The target is a limonene-1,2-epoxide hydrolase domain-containing protein from Actinomycetota.

Target sequence: MSSPVDVVRHFCALMEQRDAEALRPLLAEGAVYQNVGMPAFTGPDAIVENMAAQFAMFPDAYAFEIVNLASDGSVVLTERLDYIQAPDGSKPAIPVMGTFVVDDEGRITRWTDYFDLNLIMKLMQGEDISALVPATA

Starting nanobody, numbered sequentially along its chain: QLQLVESGGGLVQPGGSLRLSCEASGFTLKNMPLYWYRQAPGKQRELVAFIINKYFAVYADSVKGRFTISRDNAKNTVYLQMNSLRPEDTAIYYCAKGDPGGPKWSLYWGKGTPVTVSS

Co-folded model of the target and the binder:
């Protein structure tokens, strides 16, 4: 029996495979993915399609490292370092707060990420952002 | 025969607007990230904006609020709407995508379309 925490840890761990279809079994039929400040994606097809595009942009590195996690029933809150490949070949991390809701069938129904989009642009422009991100615990 | 063709560049007065187009042929842009770069005379090519999907676009600080990137999958085209243009926006503008046949982190470039702001 997979707890909501186990489901979310598995979902985040799958990111390193950079295989968007591997995420589909963990997504509920009406799942909603949203980066706050942007429109939401509804349903596994839209979510998987978006993740495939993100993986194509970062072909060498894409990973969700959970730094801290807390849960309350079906709700799982994560503090993550999301690693992406920068243009210079380095693999810096972007800090992200992400929330998840997991149903009784072990499927994600809601995934909401909060992060500073300006950090991604700085990385893509070749800037060193290490002074702009928190040290991890 | 894979192609990215930019168009819509030209001479414009400060405060004016231009809309650049990047039309793809030989492949489908749907769900593919696409980048707009520019290169001013004597300077390195710089990333101006990129789009991952129809909702996820990111902009350099120098153009934020003035430039808007958008995608029309039916026309296999990505646009860069440039408003409130300034002389420092003068550059050759290129669209680019990841190059699956090249080294990792390599880009496939269009030929560029020149933009001149000022007289």
């Amino acid at each position: 029996m997979s707890s909501p925490v186990d489901v979310v840890r598995h979902f985040c761990a799958l990111m390193e495979q950079r295989d968007a279809e591997a995420l589909r079994p963990l997504l509920a039929e009406g799942a909603v993915y949203q980066n706050v400040g942007m429109p939401a994606f509804t349903g596994p097809d839209a979510i998987v399609e978006n993740m495939a595009a993100q993986f194509a942009m970062f072909p060498d590195a894409y990973a969700f490292e959970i730094v801290n996690l807390a849960s309350d029933g079906s709700v799982v809150l994560t503090e993550r370092l999301d690693y992406i490949q920068a243009p210079d070949g380095s693999k810096p991390a972007i800090p992200v707060m992400g929330t998840f809701v997991v149903d009784d069938e072990g499927r994600i129904t809601r995934w909401t990420d909060y992060f500073d989009l300006n950090l991604i642009m700085k990385l893509m422009q070749g800037e060193d952002i290490s002074a702009l991100v928190p040290a991890t615990a | 025969q894979l192609q990215l063709v930019e168009s819509g560049g030209g001479l414009v007065q400060p405060g004016g607007s231009l809309r650049l187009s990047c039309e793809a042929s030989g492949f489908t842009l749907k769900n593919m990230p696409l980048y707009w770069y520019r290169q001013a005379p004597g300077k390195q090519r710089e990333l101006v904006a990129f789009i991952i999907n129809k909702y996820f676009a990111v902009y350099a600080d120098s153009v934020k609020g003035r430039f808007t990137i958008s995608r029309d999958n039916a026309k296999n085209t990505v646009y860069l709407q440039m408003n409130s243009l300034r002389p420092e926006d003068t550059a050759i503008y290129y669209c680019a995508k990841g190059d699956p046949g090249g080294p990792k982190w390599s880009l496939y470039w269009g030929k560029g379309t020149p933009v001149t702001v000022s007289s």

All structures and binding outcomes described here are computed predictions, not measurements.

## Round 1: K104P

Q: What does K104P, in CDR3, do to the starting design, our first baseline?

A: The variant is predicted to bind more weakly, so the baseline stays. Binder K104 forms a salt bridge with target D60, which uncharged proline cannot do. Losing it is a likely cost, though the variant cannot be placed reliably on the target.

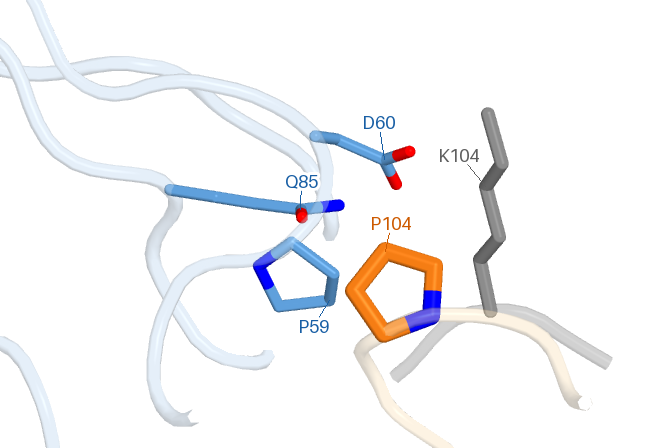
K104P laid onto the earlier design's pose near target P59, D60 and Q85, with the old side chain gray, the new one orange and target residues blue. Dashes in these pictures mark polar contacts in a single prediction; the discussion ignores those that don't recur across predictions.

## Round 2: Y35V + W105V

Q: What happens when Y35V + W105V turns two aromatic residues into valines?

A: Predicted binding is much weaker, and the pair is dropped. In the baseline, Y35 in CDR1 rests against target M57 and M124, while W105 in CDR3 meets target A86, P87 and M124 and hydrogen-bonds to the P87 backbone. The new contacts are uncertain, but valine is probably too short to cover this nonpolar surface.

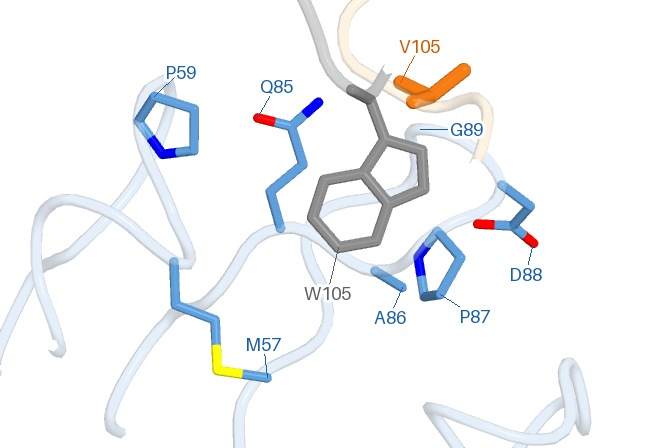
W105V, with target M57, P59 and the stretch from Q85 to G89.

## Round 3: K30R + I52M

Q: How does K30R + I52M, spanning CDR1 and CDR2, compare with the baseline?

A: It is predicted to bind more weakly and is set aside. Binder K30 only grazes target E49, whereas binder I52 sits against target A53, Q54 and M57. Both mutations keep the side chain's general character, and without a dependable model of the variant, the contacts do not explain the loss.

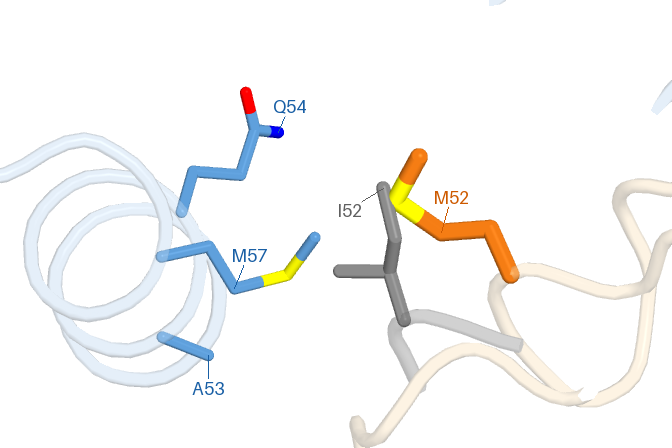
I52M beside target A53, Q54 and M57.

## Round 4: Y55D + F56Y

Q: What comes of changing neighboring CDR2 aromatics with Y55D + F56Y?

A: The nanobody is predicted to bind much more weakly, so neither mutation stays. Binder Y55 lies against target P39 and F41, and binder F56 against target M38, Q54 and L117. Bringing a charge and a hydroxyl into these mostly hydrophobic surroundings may be costly, although no trustworthy pose shows which matters more.

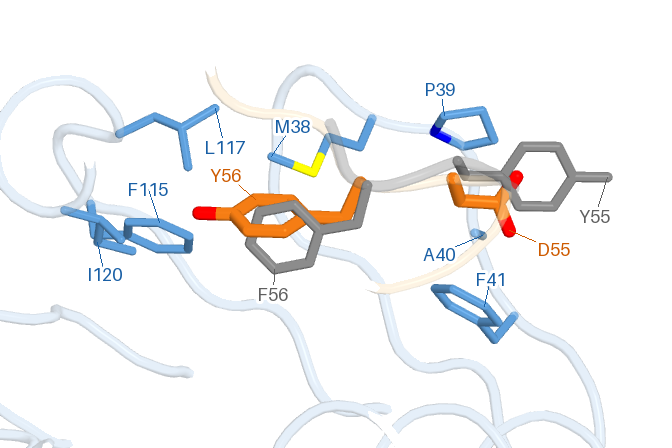
Y55D + F56Y laid onto the earlier design's pose, with target M38 to F41, F115, L117 and I120.

## Round 5: Y35M + K104N

Q: Where does Y35M + K104N leave the design?

A: It is predicted to bind much more weakly, and the start remains the baseline. Methionine replaces the binder ring that meets target M57 and M124, and asparagine lacks the charge to pair with target D60. Either could contribute, and the variant's placement is unresolved.

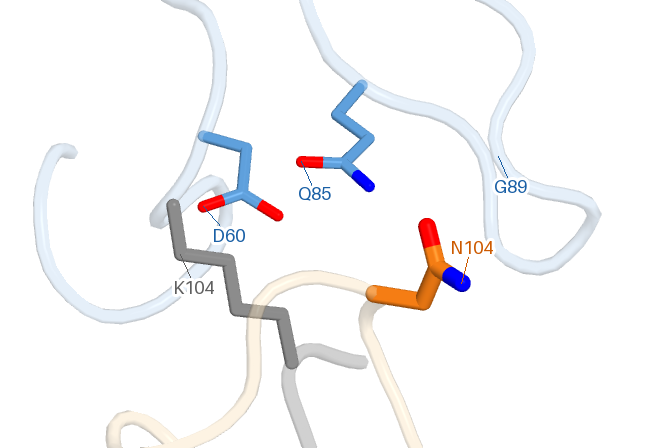
K104N with target D60, Q85 and G89.

## Round 6: N53F

Q: What is the effect of N53F alone, in CDR2?

A: This variant is predicted to bind more tightly and becomes the baseline. Binder N53 touches target F41 and hydrogen-bonds to target N50. The phenylalanine instead settles against target A53, Q54, M57 and F58, where burying nonpolar surface plausibly outweighs the lost bond.

The nanobody also shifts. Its F56 gains target F115 and I120, and its Y35 leaves target M57. Binder L47 loses target M124 and trades a backbone hydrogen bond to target Q125 for packing against that residue.

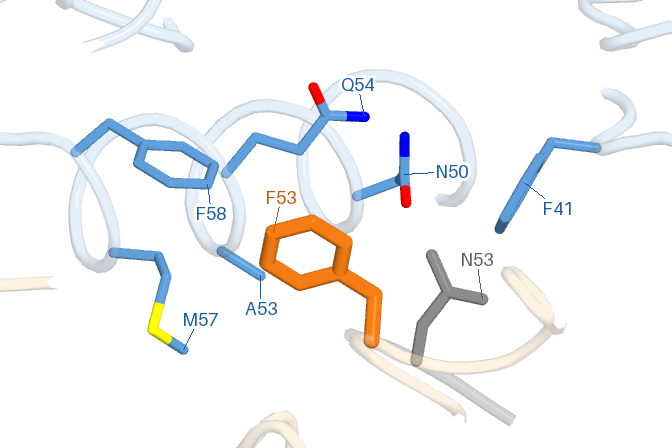
N53F among target F41, N50, A53, Q54, M57 and F58.

## Round 7: P33G + V58W + P103A

Q: How does the new baseline respond to P33G + V58W + P103A, a mutation in each CDR?

A: Binding is predicted to weaken sharply, and all three are discarded. Binder P33 contacts target M57, binder V58 contacts target L117 and M121, and binder P103 skims the target loop from P87 to G89. Tryptophan may crowd the target helix, and removing prolines may loosen the binder's loops, but there is no reliable structure to support either idea.

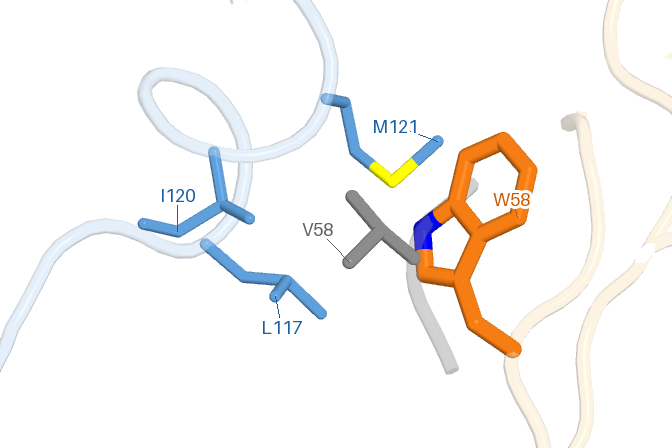
V58W next to target L117, I120 and M121.

## Round 8: P33I + F53T + K104P

Q: What does P33I + F53T + K104P do?

A: The combination is predicted to bind more tightly and is carried forward. Where binder P33 meets target M57, isoleucine reaches the hydrophobic target residues F58 and M124. Binder T53 gives up the phenylalanine's contacts to nestle against target N50 and hydrogen-bond with it, and binder P104 rests on target M124.

The pose moves again. Binder N31 gains target A56, binder Y35 contacts target M124, and binder G101 forms a backbone-to-backbone hydrogen bond with target M57. Meanwhile, binder F56 loses target L117 and I120, and binder W105 loses its packing with target P87.

No single mutation can take the credit. K104P may be easier to accept than in round 1 because the lysine it replaces here only brushes target P87, with no salt bridge to lose.

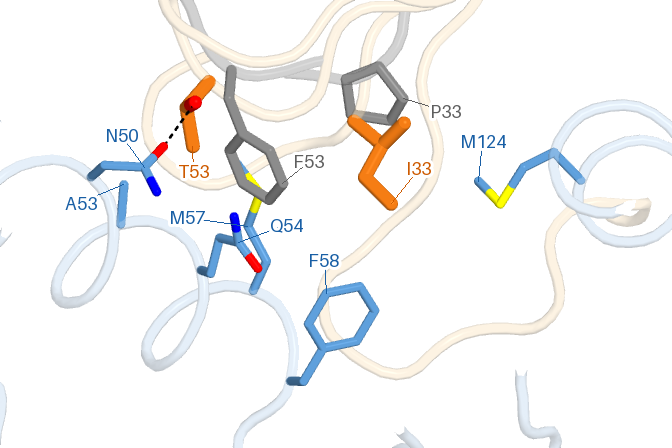
F53T and P33I with target N50, A53, Q54, M57, F58 and M124.

## Round 9: I52M + Y59N

Q: How does the CDR2 pair I52M + Y59N fare?

A: Tighter binding is predicted, and both mutations join the baseline. Binder I52 contacts target M57, and the longer, flexible methionine extends to target F58 as well. Binder position 59 hardly meets target M121 before or after, so the added hydrophobic contact is the likelier explanation, though it is not isolated. In round 3, I52M comes with another partner and on another baseline, which may account for the opposite result.

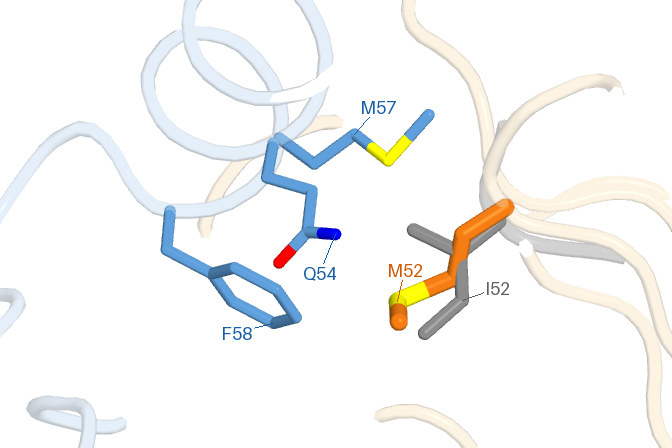
I52M beside target Q54, M57 and F58.

## Round 10: K54H + P104T

Q: What follows from K54H + P104T?

A: The design is predicted to bind more weakly, leaving the baseline unchanged. Binder K54 has only a glancing contact with target E49, and histidine makes no lasting contact. Binder position 104 keeps touching target M124. These contacts explain little, though losing proline's rigidity or a positive charge near the glutamate could matter.

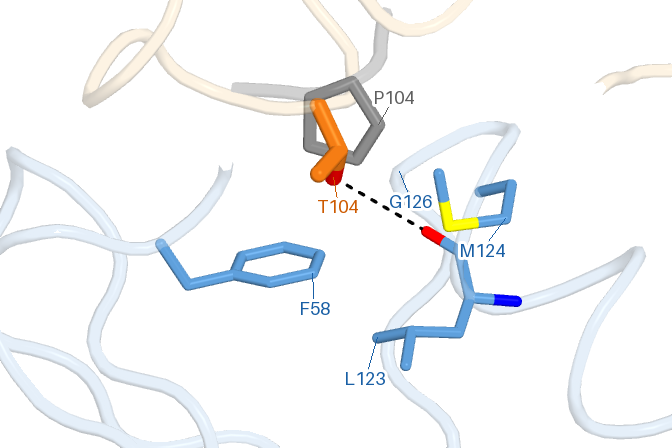
P104T with target F58, L123, M124 and G126.

## Round 11: T53F + Y55G + G102R

Q: What is the result of T53F + Y55G + G102R?

A: This trio is predicted to bind much more weakly and is not kept. Binder F53 meets target Q54 in place of threonine's hydrogen bond to target N50. Binder Y55 covers target F41, A46 and N50, whereas glycine scarcely reaches target M38 and F41. Binder position 102 stays at the fringe of target P87.

As the pose shifts, binder N31, I33 and F56 lose target A56, F58 and N35, respectively. Phenylalanine does not recover its broad contact from round 6, suggesting that its value depends on its neighbors.

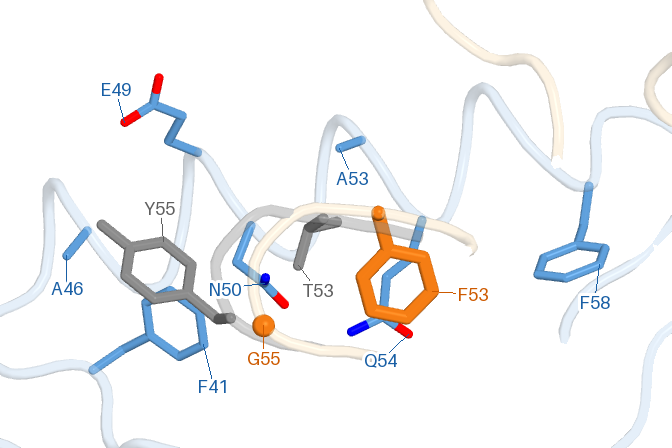
T53F and Y55G among target F41, A46, E49, N50, A53, Q54 and F58.

## Round 12: F56A

Q: What does F56A do on its own?

A: It is predicted to make the nanobody bind much more weakly, so F56 stays. The ring fits against target N35, M38 and F115, while alanine keeps only a faint contact with M38. This single mutation points to a large hydrophobic side chain here as an anchor of the interface.

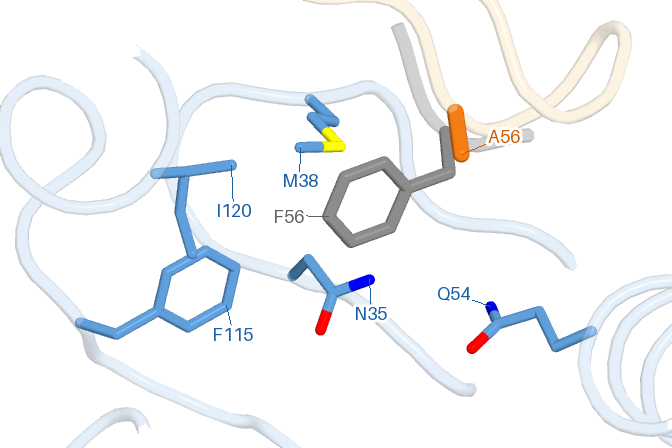
F56A with target N35, M38, Q54, F115 and I120.

## Round 13: N31T + I33T

Q: How do two CDR1 threonines, N31T + I33T, affect the design?

A: Much weaker binding is predicted, and the baseline holds. Binder N31 rests on target A56, and binder I33 on target M57, F58 and M124, but both threonines make only marginal contact. Being smaller and more polar than isoleucine, threonine probably suits that greasy patch poorly. Binder W105 regains target P87, but binder T53, Y55 and F56 lose packing with target N50, A46 and N35, respectively.

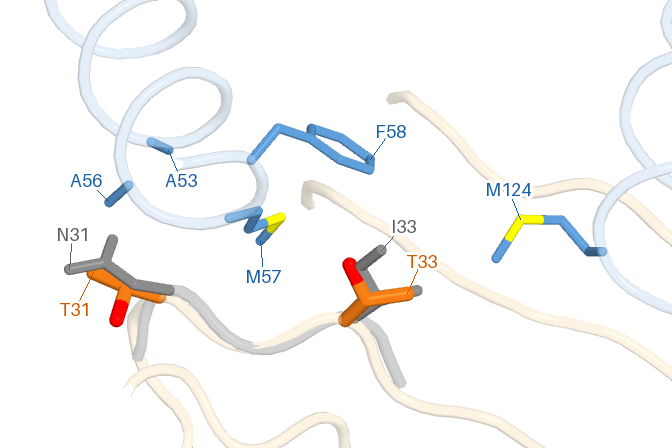
N31T + I33T near target A53, A56, M57, F58 and M124.

## Round 14: T53G + G101S

Q: What happens with T53G + G101S?

A: The variant is predicted to bind much more weakly and is dropped. Binder position 53 loses its hydrogen bond to target N50 and just grazes target M57. Binder position 101 loses its backbone bond to target M57 and just grazes target P87. Either loss might contribute. Elsewhere, binder Y55 moves from target A46 and N50 to P39, and binder F56 picks up target I120.

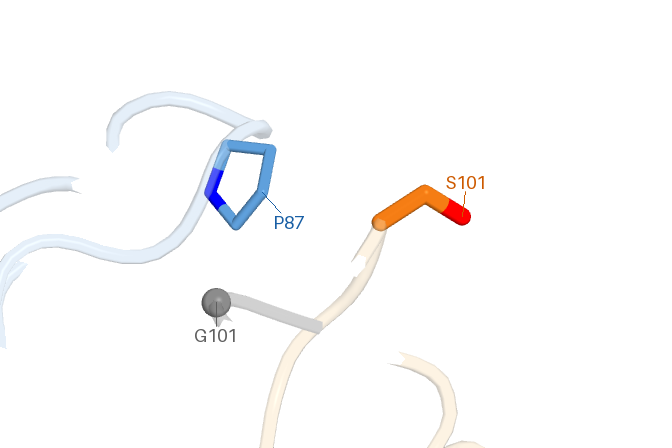
G101S near target P87, with the old binder laid onto the new pose.

## Round 15: Y55N + G101R

Q: How does Y55N + G101R compare?

A: Predicted binding is about the same, and the baseline is retained. Binder N55 keeps target F41 and exchanges target A46 and N50 for contact with P39 and a hydrogen bond to the A40 backbone. Binder R101 lacks glycine's backbone bond to target M57 and only skims target P87, while binder M52 gains target Q54.

Gains may balance losses here. Alternatively, the backbone bond may be dispensable, which would make T53G the likelier cause of the drop in round 14.

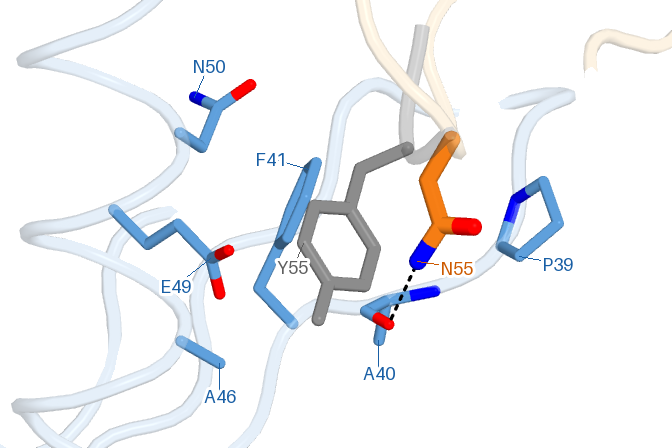
Y55N with target P39, A40, F41, A46, E49 and N50.

## Round 16: G102A

Q: What does adding a methyl group to CDR3 with G102A do?

A: The variant is predicted to bind about as tightly as the baseline and is not adopted. Glycine and alanine both make minimal contact with target P87, so the methyl group seems to have little to gain or disturb.

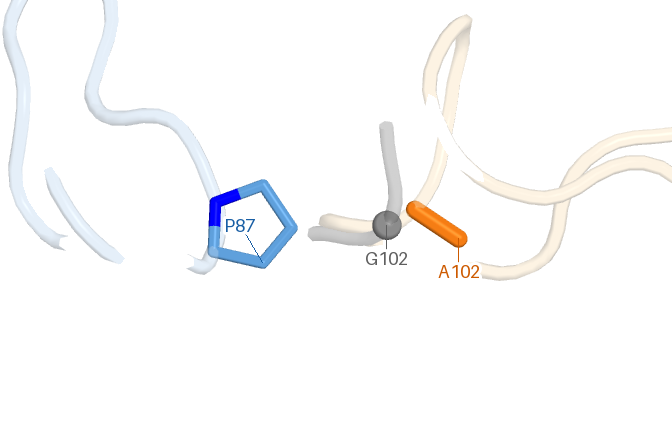
G102A beside target P87.

## Round 17: T53D

Q: What is the effect of T53D?

A: The nanobody is predicted to bind much more weakly, so T53 remains. Aspartate still hydrogen-bonds to target N50 but loses threonine's packing there. Binder Y55 slips from target A46 and N50 to P39, and binder F56 loses target N35. A hydrogen bond alone appears insufficient, perhaps because a negative charge is costly to bury on a target helix that also carries E49.

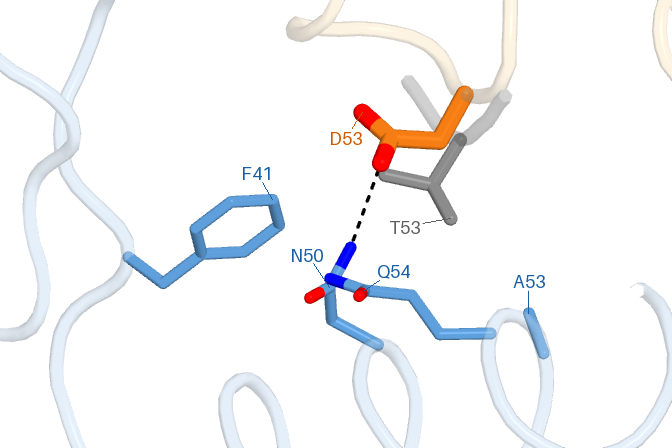
T53D among target F41, N50, A53 and Q54.

## The best design and what the target favors

The round 9 design ranks best and is predicted to bind much more tightly than the start, with a confidently modelled interface. Relative to the start, it carries P33I + I52M + N53T + Y59N + K104P.

Final sequence: QLQLVESGGGLVQPGGSLRLSCEASGFTLKNMILYWYRQAPGKQRELVAFIMTKYFAVNADSVKGRFTISRDNAKNTVYLQMNSLRPEDTAIYYCAKGDPGGPPWSLYWGKGTPVTVSS

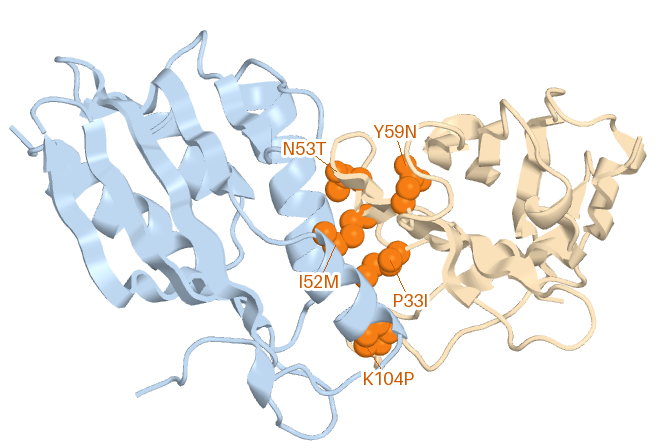
The whole final complex, with the target pale blue, the binder pale orange and side chains that differ from the start as orange spheres.

The predictions favor broad hydrophobic coverage of this methionine-rich site. Binder I33 and M52 cover target M57 and F58, and binder I33, Y35, F50 and P104 surround target M124. Binder L47, F50 and V58 line the target helix around M121, while binder P100, P103 and W105 extend the interface to target P59, P87 and Q125, respectively. The clearest single requirement is a large nonpolar side chain at binder position 56, where phenylalanine meets target M38 and F115.

At binder position 53, the final pose favors a small, neutral residue that both packs against and hydrogen-bonds to target N50, although phenylalanine beats asparagine in the starting design. There is more freedom at binder position 102, which accepts alanine, and at positions 55 and 101, which accept asparagine and arginine together.

On the binder, the predictions disfavor aspartate at 53, alanine at 56 and removing K104 while it still pairs with target D60. With less certainty, because these mutations come in combinations, they also disfavor glycine or threonine at 33, smaller replacements for Y35 or W105, glycine at 53, glycine or aspartate at 55, and tryptophan at 58.